User: The target is an alpha/beta hydrolase from Streptomycetaceae, and the binder is a small protein with two helices in contact with it.
Target sequence: MSSRRPRPFTLRPARRAAPAPAPDALTTIDLDEDGWLVSAATGRPVRPDRLARYLADRLNPPSWATDVIVYVHGWRTSPASAARGAQRLLTLMDRQRAARTALYPRLSGRYAPWTVVVRWPSSSKLTKGGYEEVRERAHAMSAAGTGYAPHVLGHLLGYLHAERGDPADRTLRNRNGQYLHLVGHSFGGRFLCEAVTWAADAAKGDTLGWSTATHPSRPFTVDSLTVFQMAAPTAAFDSLFARLRPGPHGHTSPVGGPLVFTHSRHDRATGFWHLLGEGRSGIGHSGMRLSRAGDALAPNDVWTTRLLRADTPYPHQSLDHAFVNIDASWRYRSTRINPVGAHSDFYHPESAHLLLSLAEHSRPELP
Starting binder sequence: GEEEEFDRQFEQLDRAFSQAERELQAVLEDGRLSDAERERAMAELKRRFIRLERQWRAVGRRAARAAQ

The two are predicted to dock like this:
Amino acid sequence: MSSRRPRPFTLRPARRAAPAPAPDALTTIDLDEDGWLVSAATGRPVRPDRLARYLADRLNPPSWATDVIVYVHGWRTSPASAARGAQRLLTLMDRQRAARTALYPRLSGRYAPWTVVVRWPSSSKLTKGGYEEVRERAHAMSAAGTGYAPHVLGHLLGYLHAERGDPADRTLRNRNGQYLHLVGHSFGGRFLCEAVTWAADAAKGDTLGWSTATHPSRPFTVDSLTVFQMAAPTAAFDSLFARLRPGPHGHTSPVGGPLVFTHSRHDRATGFWHLLGEGRSGIGHSGMRLSRAGDALAPNDVWTTRLLRADTPYPHQSLDHAFVNIDASWRYRSTRINPVGAHSDFYHPESAHLLLSLAEHSRPELP
Amino acid sequence: GEEEEFDRQFEQLDRAFSQAERELQAVLEDGRLSDAERERAMAELKRRFIRLERQWRAVGRRAARAAQ
Repeated sequence: MSSRRPRPFTLRPARRAAPAPAPDALTTIDLDEDGWLVSAATGRPVRPDRLARYLADRLNPPSWATDVIVYVHGWRTSPASAARGAQRLLTLMDRQRAARTALYPRLSGRYAPWTVVVRWPSSSKLTKGGYEEVRERAHAMSAAGTGYAPHVLGHLLGYLHAERGDPADRTLRNRNGQYLHLVGHSFGGRFLCEAVTWAADAAKGDTLGWSTATHPSRPFTVDSLTVFQMAAPTAAFDSLFARLRPGPHGHTSPVGGPLVFTHSRHDRATGFWHLLGEGRSGIGHSGMRLSRAGDALAPNDVWTTRLLRADTPYPHQSLDHAFVNIDASWRYRSTRINPVGAHSDFYHPESAHLLLSLAEHSRPELP
Repeated sequence: GEEEEFDRQFEQLDRAFSQAERELQAVLEDGRLSDAERERAMAELKRRFIRLERQWRAVGRRAARAAQ
């Protein structure tokens, strides 16, 4: 049942080529196969009545941080690789901001992200069934009524958002004045969306039925959610994921800004394997397709655009949509290391540019 | 050169992957297939895709060694 202590994260030659984020800019938490939190100190599951205390003791958002990023890695990612991937994104963001300061005027004073990496057992055996095995695990971790990721992430996000402001306020900060962003990859992004939806379902309260009854409806609000190459079918937005958009009364949504989903026609995991396993291509291959839109989403809820070059600004109005569908096919193509095409090919300045643009968009207009 | 040859091999494999994906889509959309026929076609495509992944890894290993 217990997991091994992760090995220290190590960046290879790129650490020598450019300044890496400070070692304390990133911390990790670990989930088991059921989506429950594993204590770093004991290697054992955290007891349910100790969850909030554990998170408060383990996660101490530093006062220097302007933004908190919760990152959930994808398929075939060891604990070390999960931390390394998050570090790569942070390094790319630092370089992109330094090179293109004028693109992010609302970040010109300060931008210093602190990242919580949520690690989960995403590695598969070296067998042909590995994609299917990881899909089933990710779903089981967030499955309604049986998976524990909604409960854990709900408390995590509630802790990081220690005092919730007015849900109608588009600029939401925790007690330290920090912005809060969610970033996922592949199946990690799928279970993140499922877990956040269940954790924030005020209409049920009982999706957090294992939490307190007094305030299950408003445990947190986050400023943006981005998923690179999401491993979920388009139909996920016809019901469950549609709840992630602001409702008629704003304060029923856990996300105060856009939900952004990248796709690439060169993604073989969300293309072929998803098509084989689920009968349709996944969002990471085909994007969010609303031509026969589900009853939960109107056509105007979704904005579709291309991944922009690193020197081309995203207009703020293009990010003022509930859902932003990003065609990254020109950029996310393939790697020589991994045969799944574009599925993990998002470590580029353009991806950092997207994330910085979302952080910038979360700030109020300059005077 | 040698790098151009690796690029050509990756490009050839990429085209084969794309063809297999298109064939899978056609199998799933073909209403004339029985369940058994569809299942057999899907199994064949799954085997083909796994074979292509193995070939991709082999080319990738050779390319990595050549870069050392």
The structures and the binding changes we discuss are all output from a computational model; nobody has observed them in an experiment. The first design carries p.Asp14Glu + p.Phe17Met on helix 1 and p.Ala63Glu on helix 2. How does it compare with the starting sequence?

Expert: It is predicted to be a far stronger binder, so all three replacements are carried forward into the parent sequence. Asp14 already forms a salt bridge with the target's Arg268. Glu14 keeps it and adds hydrogen bonds, one to the target's His266 and one from its own backbone to Arg268. Met17 stays packed against Arg268, as Phe17 was. At position 63, alanine only packs on the target's Arg336, whereas glutamate forms a salt bridge with it, though the binder's Glu3 loses its own bridge to that arginine. Extra acidic contact with two target arginines probably helps, but the three changes were scored together and can't be ranked.

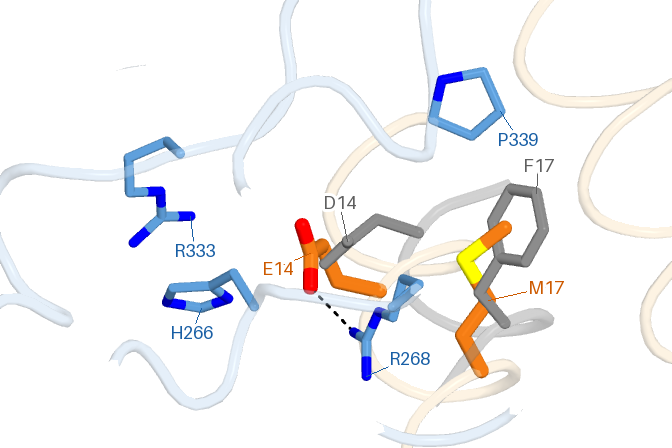
Close-up of p.Asp14Glu and p.Phe17Met, with the old side chains in gray, the new ones in orange, and the target's His266, Arg268, Arg333 and Pro339 in blue. These views use one predicted model apiece and draw its polar contacts as dashes; the text follows the consensus of the predictions, so the two can differ.

User: Next come three replacements on helix 2: p.Phe49Met + p.Glu53Asp + p.Arg57Trp. What does the model say?

Expert: This design is strongly disfavored by the calculation, and the parent sequence stays as it was. Phe49 packs on the target's Arg268, Phe272 and Trp273; Met49 keeps the last two but loses Arg268. Glu53 hydrogen-bonds to Trp273 and packs on Trp273 and Pro339, while Asp53 is left with only a slight touch on Pro339. Trp57 does gain ground, reaching the target's Ile337 as well as Pro339. A likely reason for the drop is that aspartate's side chain is shorter than glutamate's and no longer reaches Trp273, but the trio doesn't isolate that effect.

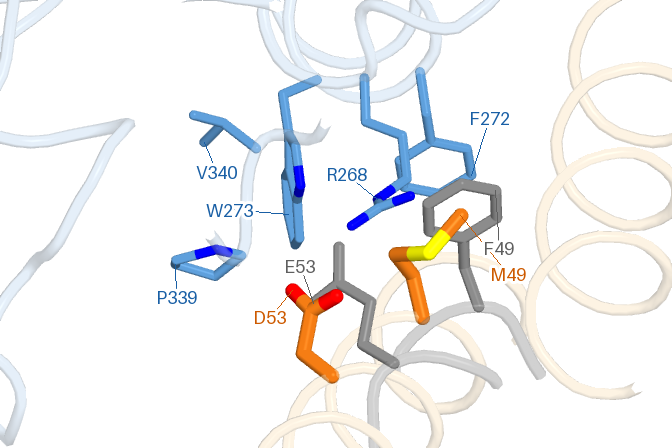
Close-up of p.Phe49Met and p.Glu53Asp, with the target's Arg268, Phe272, Trp273, Pro339 and Val340 in blue.

User: What about p.Glu21Gln + p.Gln25Phe on helix 1, together with p.Leu45Trp on helix 2?

Expert: Predicted affinity is far lower, and none of the three is kept. In the parent sequence, Glu21 is a busy residue: it forms a salt bridge with the target's Arg268 and hydrogen-bonds to His285 and to the backbone of Phe272. Nearby, Gln25 packs on the target's Leu275 and Leu45 on Phe272. The model can't place this variant reliably, so its new contacts can't be read. One plausible factor is that glutamine carries no charge and so cannot replace the salt bridge to Arg268. The two bulky aromatic newcomers may matter as well.

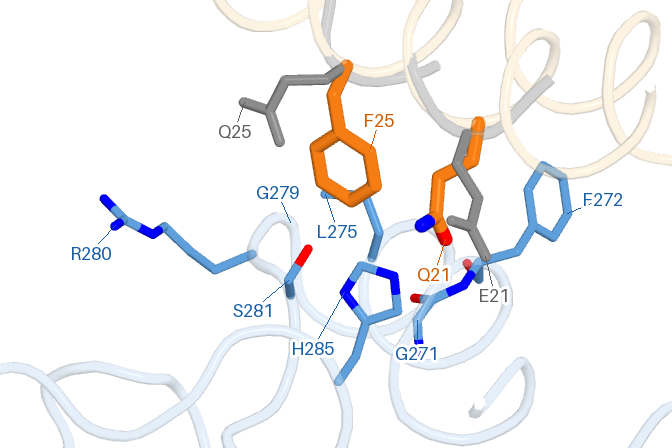
Close-up of p.Glu21Gln and p.Gln25Phe laid onto the earlier design's pose, with the target's Gly271, Phe272, Leu275, Gly279, Arg280, Ser281 and His285 in blue.

User: And p.Phe6Leu + p.Phe49Ile + p.Glu63Gly?

Expert: This one scores far below the parent sequence, which is unchanged. Phe6 has little to lose, since it only grazes the target's Arg336. The other two sites do more: Phe49 lies against Arg268, Phe272 and Trp273, and Glu63 pairs with Arg336. No dependable placement emerges for the variant, so the contacts lost can't be listed. Glycine has no side chain with which to answer Arg336, and isoleucine has no aromatic ring to set against Phe272 and Trp273; either could contribute.

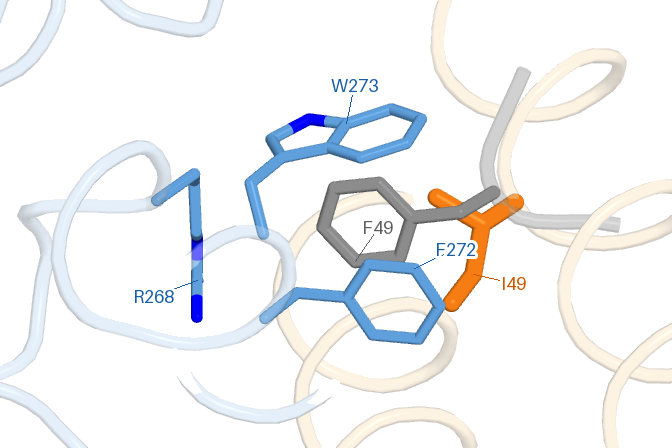
Close-up of p.Phe49Ile laid onto the earlier design's pose, with the target's Arg268, Phe272 and Trp273 in blue.

User: Now three on helix 1: p.Glu2Leu + p.Ser18Asp + p.Gln25Leu. Better or worse?

Expert: Better: the combination is predicted to be beneficial, by a plain margin, and all three replacements join the parent sequence. Ser18 hydrogen-bonds to the target's Arg268, and Asp18 turns that into a salt bridge. Leu25 packs on the target's Leu275 just as Gln25 did, but now as one nonpolar side chain against another. Position 2 has no steady contact before or after. There are small losses, among them the hydrogen bond from Glu14's backbone to Arg268. The new charge pair and the better-matched Leu25 are the likeliest sources of the gain, though they aren't separated from each other.

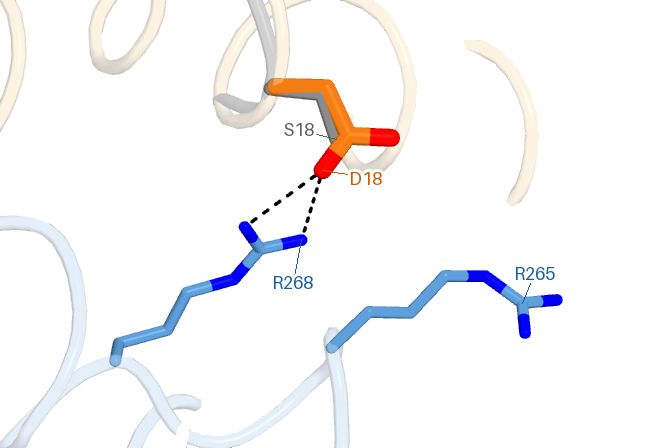
Close-up of p.Ser18Asp, with the old binder laid onto the new pose and the target's Arg265 and Arg268 in blue.

User: From that new parent sequence, consider three swaps of one acid for another: p.Glu4Asp + p.Asp7Glu + p.Glu53Asp.

Expert: The design is expected to be a much weaker binder, so the parent sequence stands. Every charge is preserved, yet contacts go. Asp7 holds a salt bridge with the target's Arg336, and Glu7 has no steady contact at all. Asp53 still packs on Pro339 but loses both its hydrogen bond to Trp273 and its packing there. Position 4 touches nothing consistently in either version. The length of the side chain, not only its charge, seems to count at 7 and 53, although the two are changed together here.

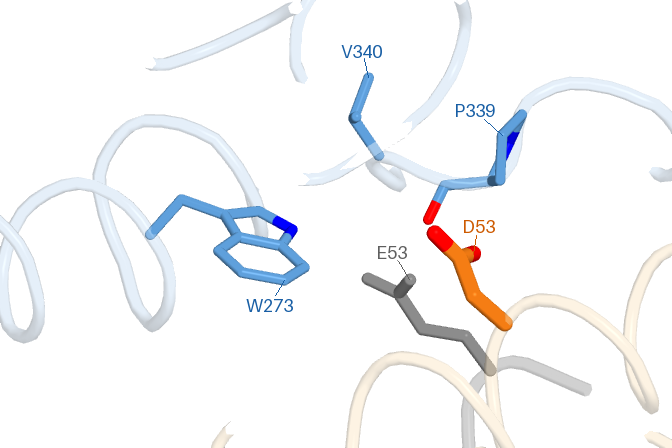
Close-up of p.Glu53Asp, with the target's Trp273, Pro339 and Val340 in blue.

User: How does p.Glu4Ala + p.Leu25Ser + p.Phe49Leu fare?

Expert: It is predicted to be strongly deleterious, and nothing is carried forward. Glu4 has no steady partner on the target, so attention falls on the other two. Leu25 packs on Leu275, and Phe49 covers Arg268, Phe272 and Trp273. The model gives no trustworthy position for the variant. Serine is small and polar, a poor match for Leu275, and leucine lacks the ring of phenylalanine; the result may reflect one or both.

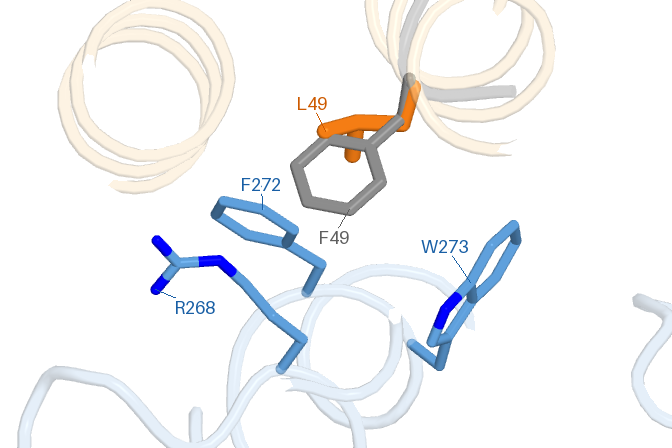
Close-up of p.Phe49Leu, with the target's Arg268, Phe272 and Trp273 in blue.

User: And p.Met17Tyr + p.Leu24Val + p.Phe49Gln?

Expert: The calculation puts this far below the parent sequence, which is retained. In the parent, Met17 packs on the target's Arg268, and Leu24 sits among Phe272, Leu275 and Leu276, close to where Phe49 meets Phe272. The variant's pose is too uncertain to show what replaces these contacts. Glutamine puts a polar group where an aromatic ring had been, and valine is smaller than leucine, so weaker nonpolar packing is a reasonable guess.

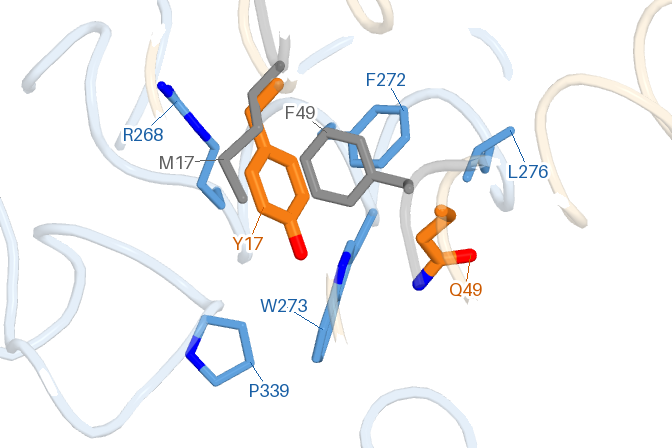
Close-up of p.Met17Tyr and p.Phe49Gln, with the target's Arg268, Phe272, Trp273, Leu276 and Pro339 in blue.

User: Next, p.Glu3Tyr + p.Asp7Tyr + p.Leu45Ala.

Expert: Predicted affinity is again far lower, and the three are dropped. Asp7's salt bridge with the target's Arg336 shrinks to a faint touch from Tyr7. Leu45 packs on the target's Phe272, but Ala45 makes no steady contact. Position 3 is without a lasting partner both before and after. Tyrosine has no negative charge to offer the arginine, and alanine is probably too small to reach Phe272. Which loss costs more is not resolved.

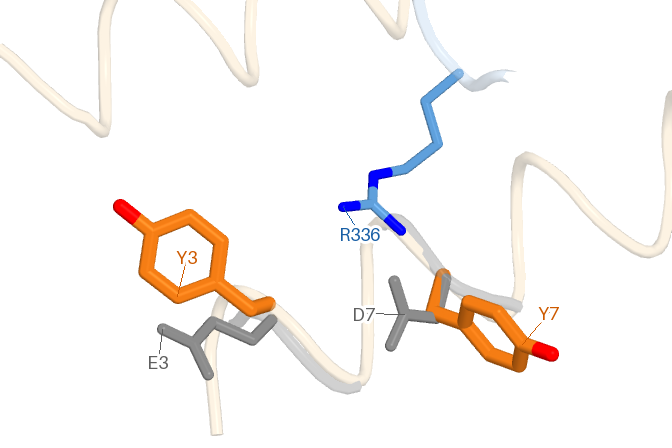
Close-up of p.Glu3Tyr and p.Asp7Tyr, with the old binder laid onto the new pose and the target's Arg336 in blue.

User: What happens with p.Phe10Tyr + p.Phe49Leu + p.Glu53Gln?

Expert: This design is heavily disfavored by the calculation, leaving the parent sequence in place. The residues replaced are Phe10, which packs on the target's Arg336; Phe49, which lies on Arg268, Phe272 and Trp273; and Glu53, which hydrogen-bonds to Trp273 and packs on it and Pro339. The variant has no reliable modelled placement, so the damage can't be assigned. Losing the ring at 49 is one candidate, since leucine is not aromatic.

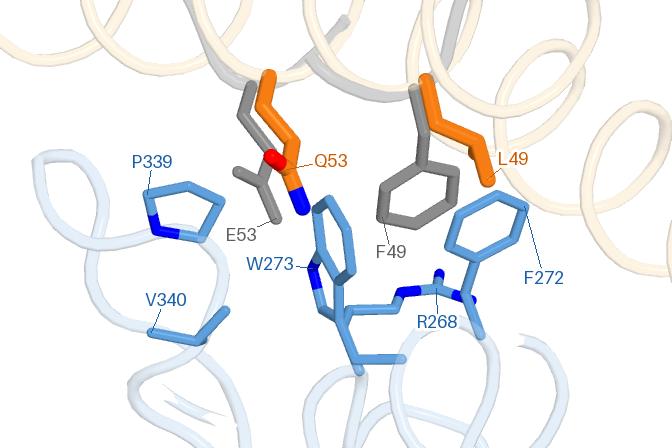
Close-up of p.Phe49Leu and p.Glu53Gln laid onto the earlier design's pose, with the target's Arg268, Phe272, Trp273, Pro339 and Val340 in blue.

User: Then p.Glu21Leu + p.Ile50Asn + p.Arg57Lys?

Expert: It scores far below the parent sequence, so no change is made. Here the new contacts are readable. Leu21 packs on the target's Gly271, Phe272 and His285, but the salt bridge to Arg268 and the hydrogen bonds to His285 and to Phe272's backbone are gone. Asn50 still packs on Trp273, and Lys57 still packs on Pro339. The clearest loss is therefore at 21, where a nonpolar side chain cannot stand in for a charged one. That is an inference, because all three changed at once.

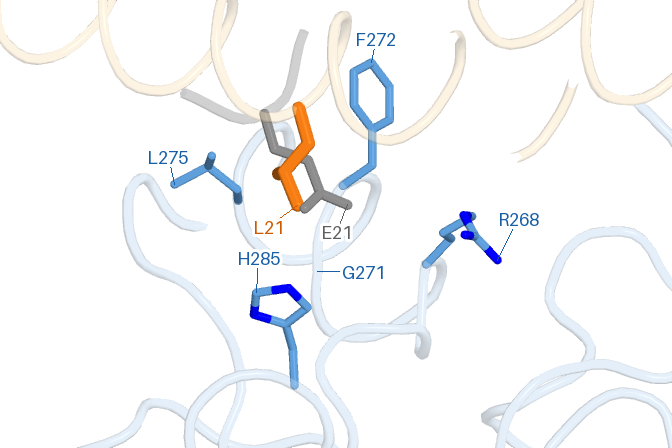
Close-up of p.Glu21Leu, with the target's Arg268, Gly271, Phe272, Leu275 and His285 in blue.

User: How about p.Glu14Tyr + p.Ile50Glu + p.Glu63Ala?

Expert: This is predicted to be deleterious, plainly though not drastically, and the parent sequence is kept. Tyr14 retains the hydrogen bond to the target's His266, packs on His266 and Arg268, and gains a backbone hydrogen bond to Arg268, but it gives up the salt bridge. Ala63 barely reaches Arg336, whereas Glu63 pairs with it. Glu3 picks up a salt bridge to Arg336, which may offset part of that loss. Glu50 still packs on Trp273. Two acids facing arginines have gone, a likely reason for the lower score.

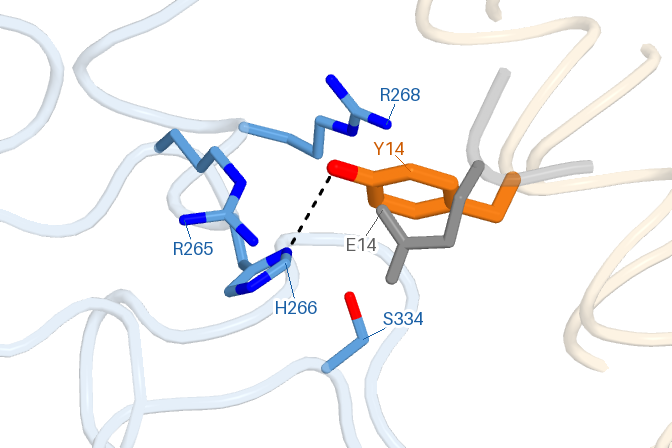
Close-up of p.Glu14Tyr, with the target's Arg265, His266, Arg268 and Ser334 in blue.

User: And p.Leu25Val + p.Phe49Met + p.Glu63Lys?

Expert: The result is expected to be a far weaker binder, and the parent sequence holds. Val25 only skims the target's Leu275, where Leu25 packs properly. Met49 keeps Phe272 and Trp273 but again loses Arg268. Lys63 replaces a salt bridge with a positive charge close to the positive Arg336. That repulsion probably hurts, though the weaker contacts at 25 and 49 may contribute too.

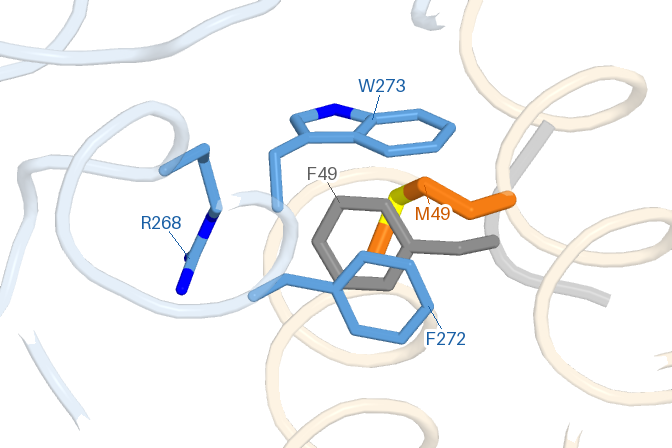
Close-up of p.Phe49Met, with the target's Arg268, Phe272 and Trp273 in blue.

User: Next, three near the start of helix 1: p.Glu3Leu + p.Phe6Tyr + p.Phe10Tyr.

Expert: Predicted affinity is lower, by a plain margin, and the replacements are not adopted. The contacts hardly explain it. Tyr10 packs on the target's Arg336 as Phe10 did, Tyr6 loses only a marginal touch on the same arginine, and position 3 has no steady contact either way. Trp56 even gains packing on the target's Ser334. The cause is best left open.

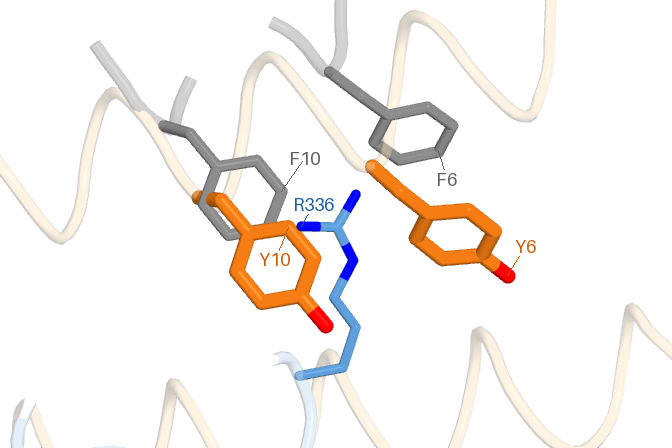
Close-up of p.Phe6Tyr and p.Phe10Tyr, with the target's Arg336 in blue.

User: What of p.Met17Phe + p.Ile50Phe + p.Glu53Gln?

Expert: It is strongly disfavored by the calculation, so the parent sequence remains. Most contacts survive: Phe17 packs on the target's Arg268 and adds Pro339, Phe50 stays on Trp273, and Gln53 keeps its hydrogen bond to Trp273 and its packing on Pro339. What disappears is Gln53's packing on Trp273, along with glutamate's negative charge. That seems a thin explanation for so large a drop, and the contacts offer no fuller one.

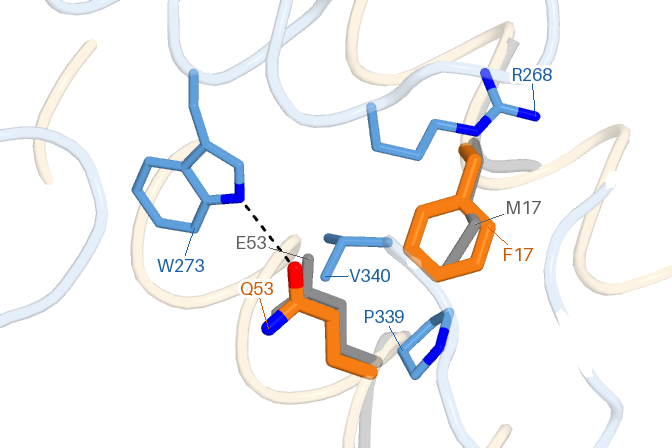
Close-up of p.Met17Phe and p.Glu53Gln, with the target's Arg268, Trp273, Pro339 and Val340 in blue.

User: And p.Phe6Leu + p.Phe10Val + p.Leu28Arg?

Expert: This scores far below the parent sequence, which carries on unchanged. Leu28 packs on the target's Leu275 and Gly279, and Phe10 packs on Arg336, while Phe6 adds only a light touch there. The variant can't be placed with confidence. Arginine would bring a charge to a largely nonpolar patch, a plausible source of trouble, but the smaller Val10 could also play a part.

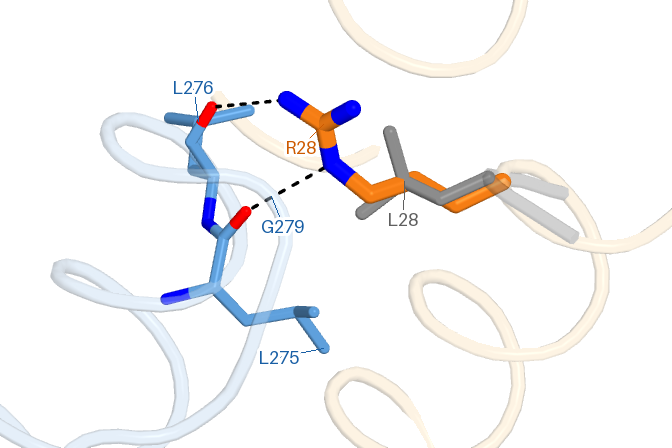
Close-up of p.Leu28Arg, with the target's Leu275, Leu276 and Gly279 in blue.

User: Finally, p.Phe10Trp + p.Phe49Gln + p.Glu63Gly?

Expert: Predicted affinity falls far below that of the parent sequence, and none of these is kept. Neither Trp10 nor Gly63 has a steady contact, so the packing of Phe10 and the salt bridge of Glu63, both on the target's Arg336, vanish together. Gln49 still packs on Phe272 and Trp273 but not on Arg268. Losing the negative charge opposite Arg336 is a probable contributor, not a proven one.

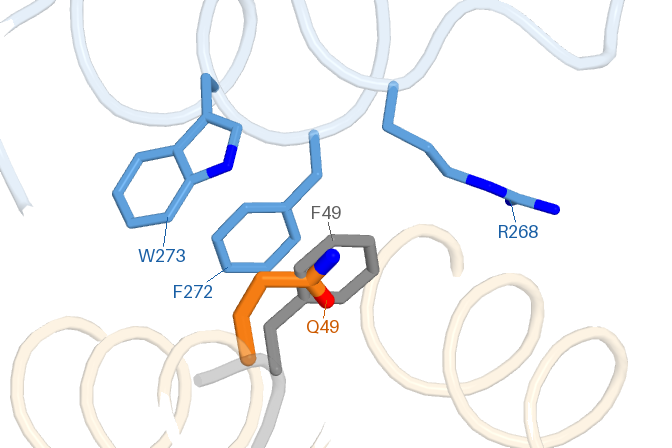
Close-up of p.Phe49Gln, with the target's Arg268, Phe272 and Trp273 in blue.

User: Which design comes out on top, and what does this target want from a binder?

Expert: The best-scoring design is the parent sequence as it now stands, with p.Glu2Leu + p.Asp14Glu + p.Phe17Met + p.Ser18Asp + p.Gln25Leu + p.Ala63Glu relative to the start. It is predicted to bind far more strongly than the starting sequence.
Final binder sequence: GLEEEFDRQFEQLERAMDQAERELLAVLEDGRLSDAERERAMAELKRRFIRLERQWRAVGRREARAAQ

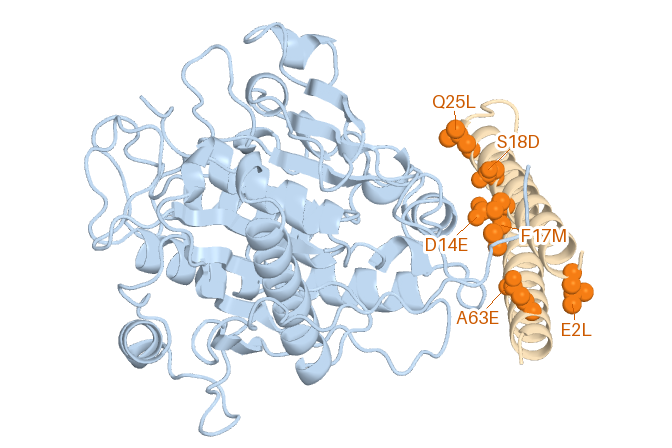
The whole final complex, with the target in pale blue, the binder in pale orange, and the side chains that differ from the start as orange spheres.

The predictions favor acids facing the target's arginines. Glu14, Asp18 and Glu21 gather around Arg268, while Asp7 and Glu63 hold Arg336. Length matters as well as charge: glutamate at 7 loses the bridge that aspartate makes. Uncharged replacements at 21 and 63, and lysine at 63, appear only in designs that score lower.

Between these charges, the target's Phe272, Trp273, Leu275 and Leu276 call for nonpolar side chains. Phe49 is the most tested: methionine, isoleucine, leucine and glutamine all appear there only in far weaker predicted binders. Leucines at 24, 25, 28 and 45 fit the same surface, and the smaller, polar, charged or aromatic substitutes tried among them all came in losing designs. Glu53 is best left alone too, since neither aspartate nor glutamine comes through in any combination.

Some doubt remains. Every design changed three residues, so no single position is proven decisive. Replacements at 50 and 57 keep their main contacts yet occur only in losing company, and Met42, Lys46 and Trp56 touch the target but were never varied. The safest course the predictions support is to keep the acids opposite Arg268 and Arg336, keep Phe49 and its leucine neighbors, and avoid positive charge near those arginines or polar groups on the nonpolar patch.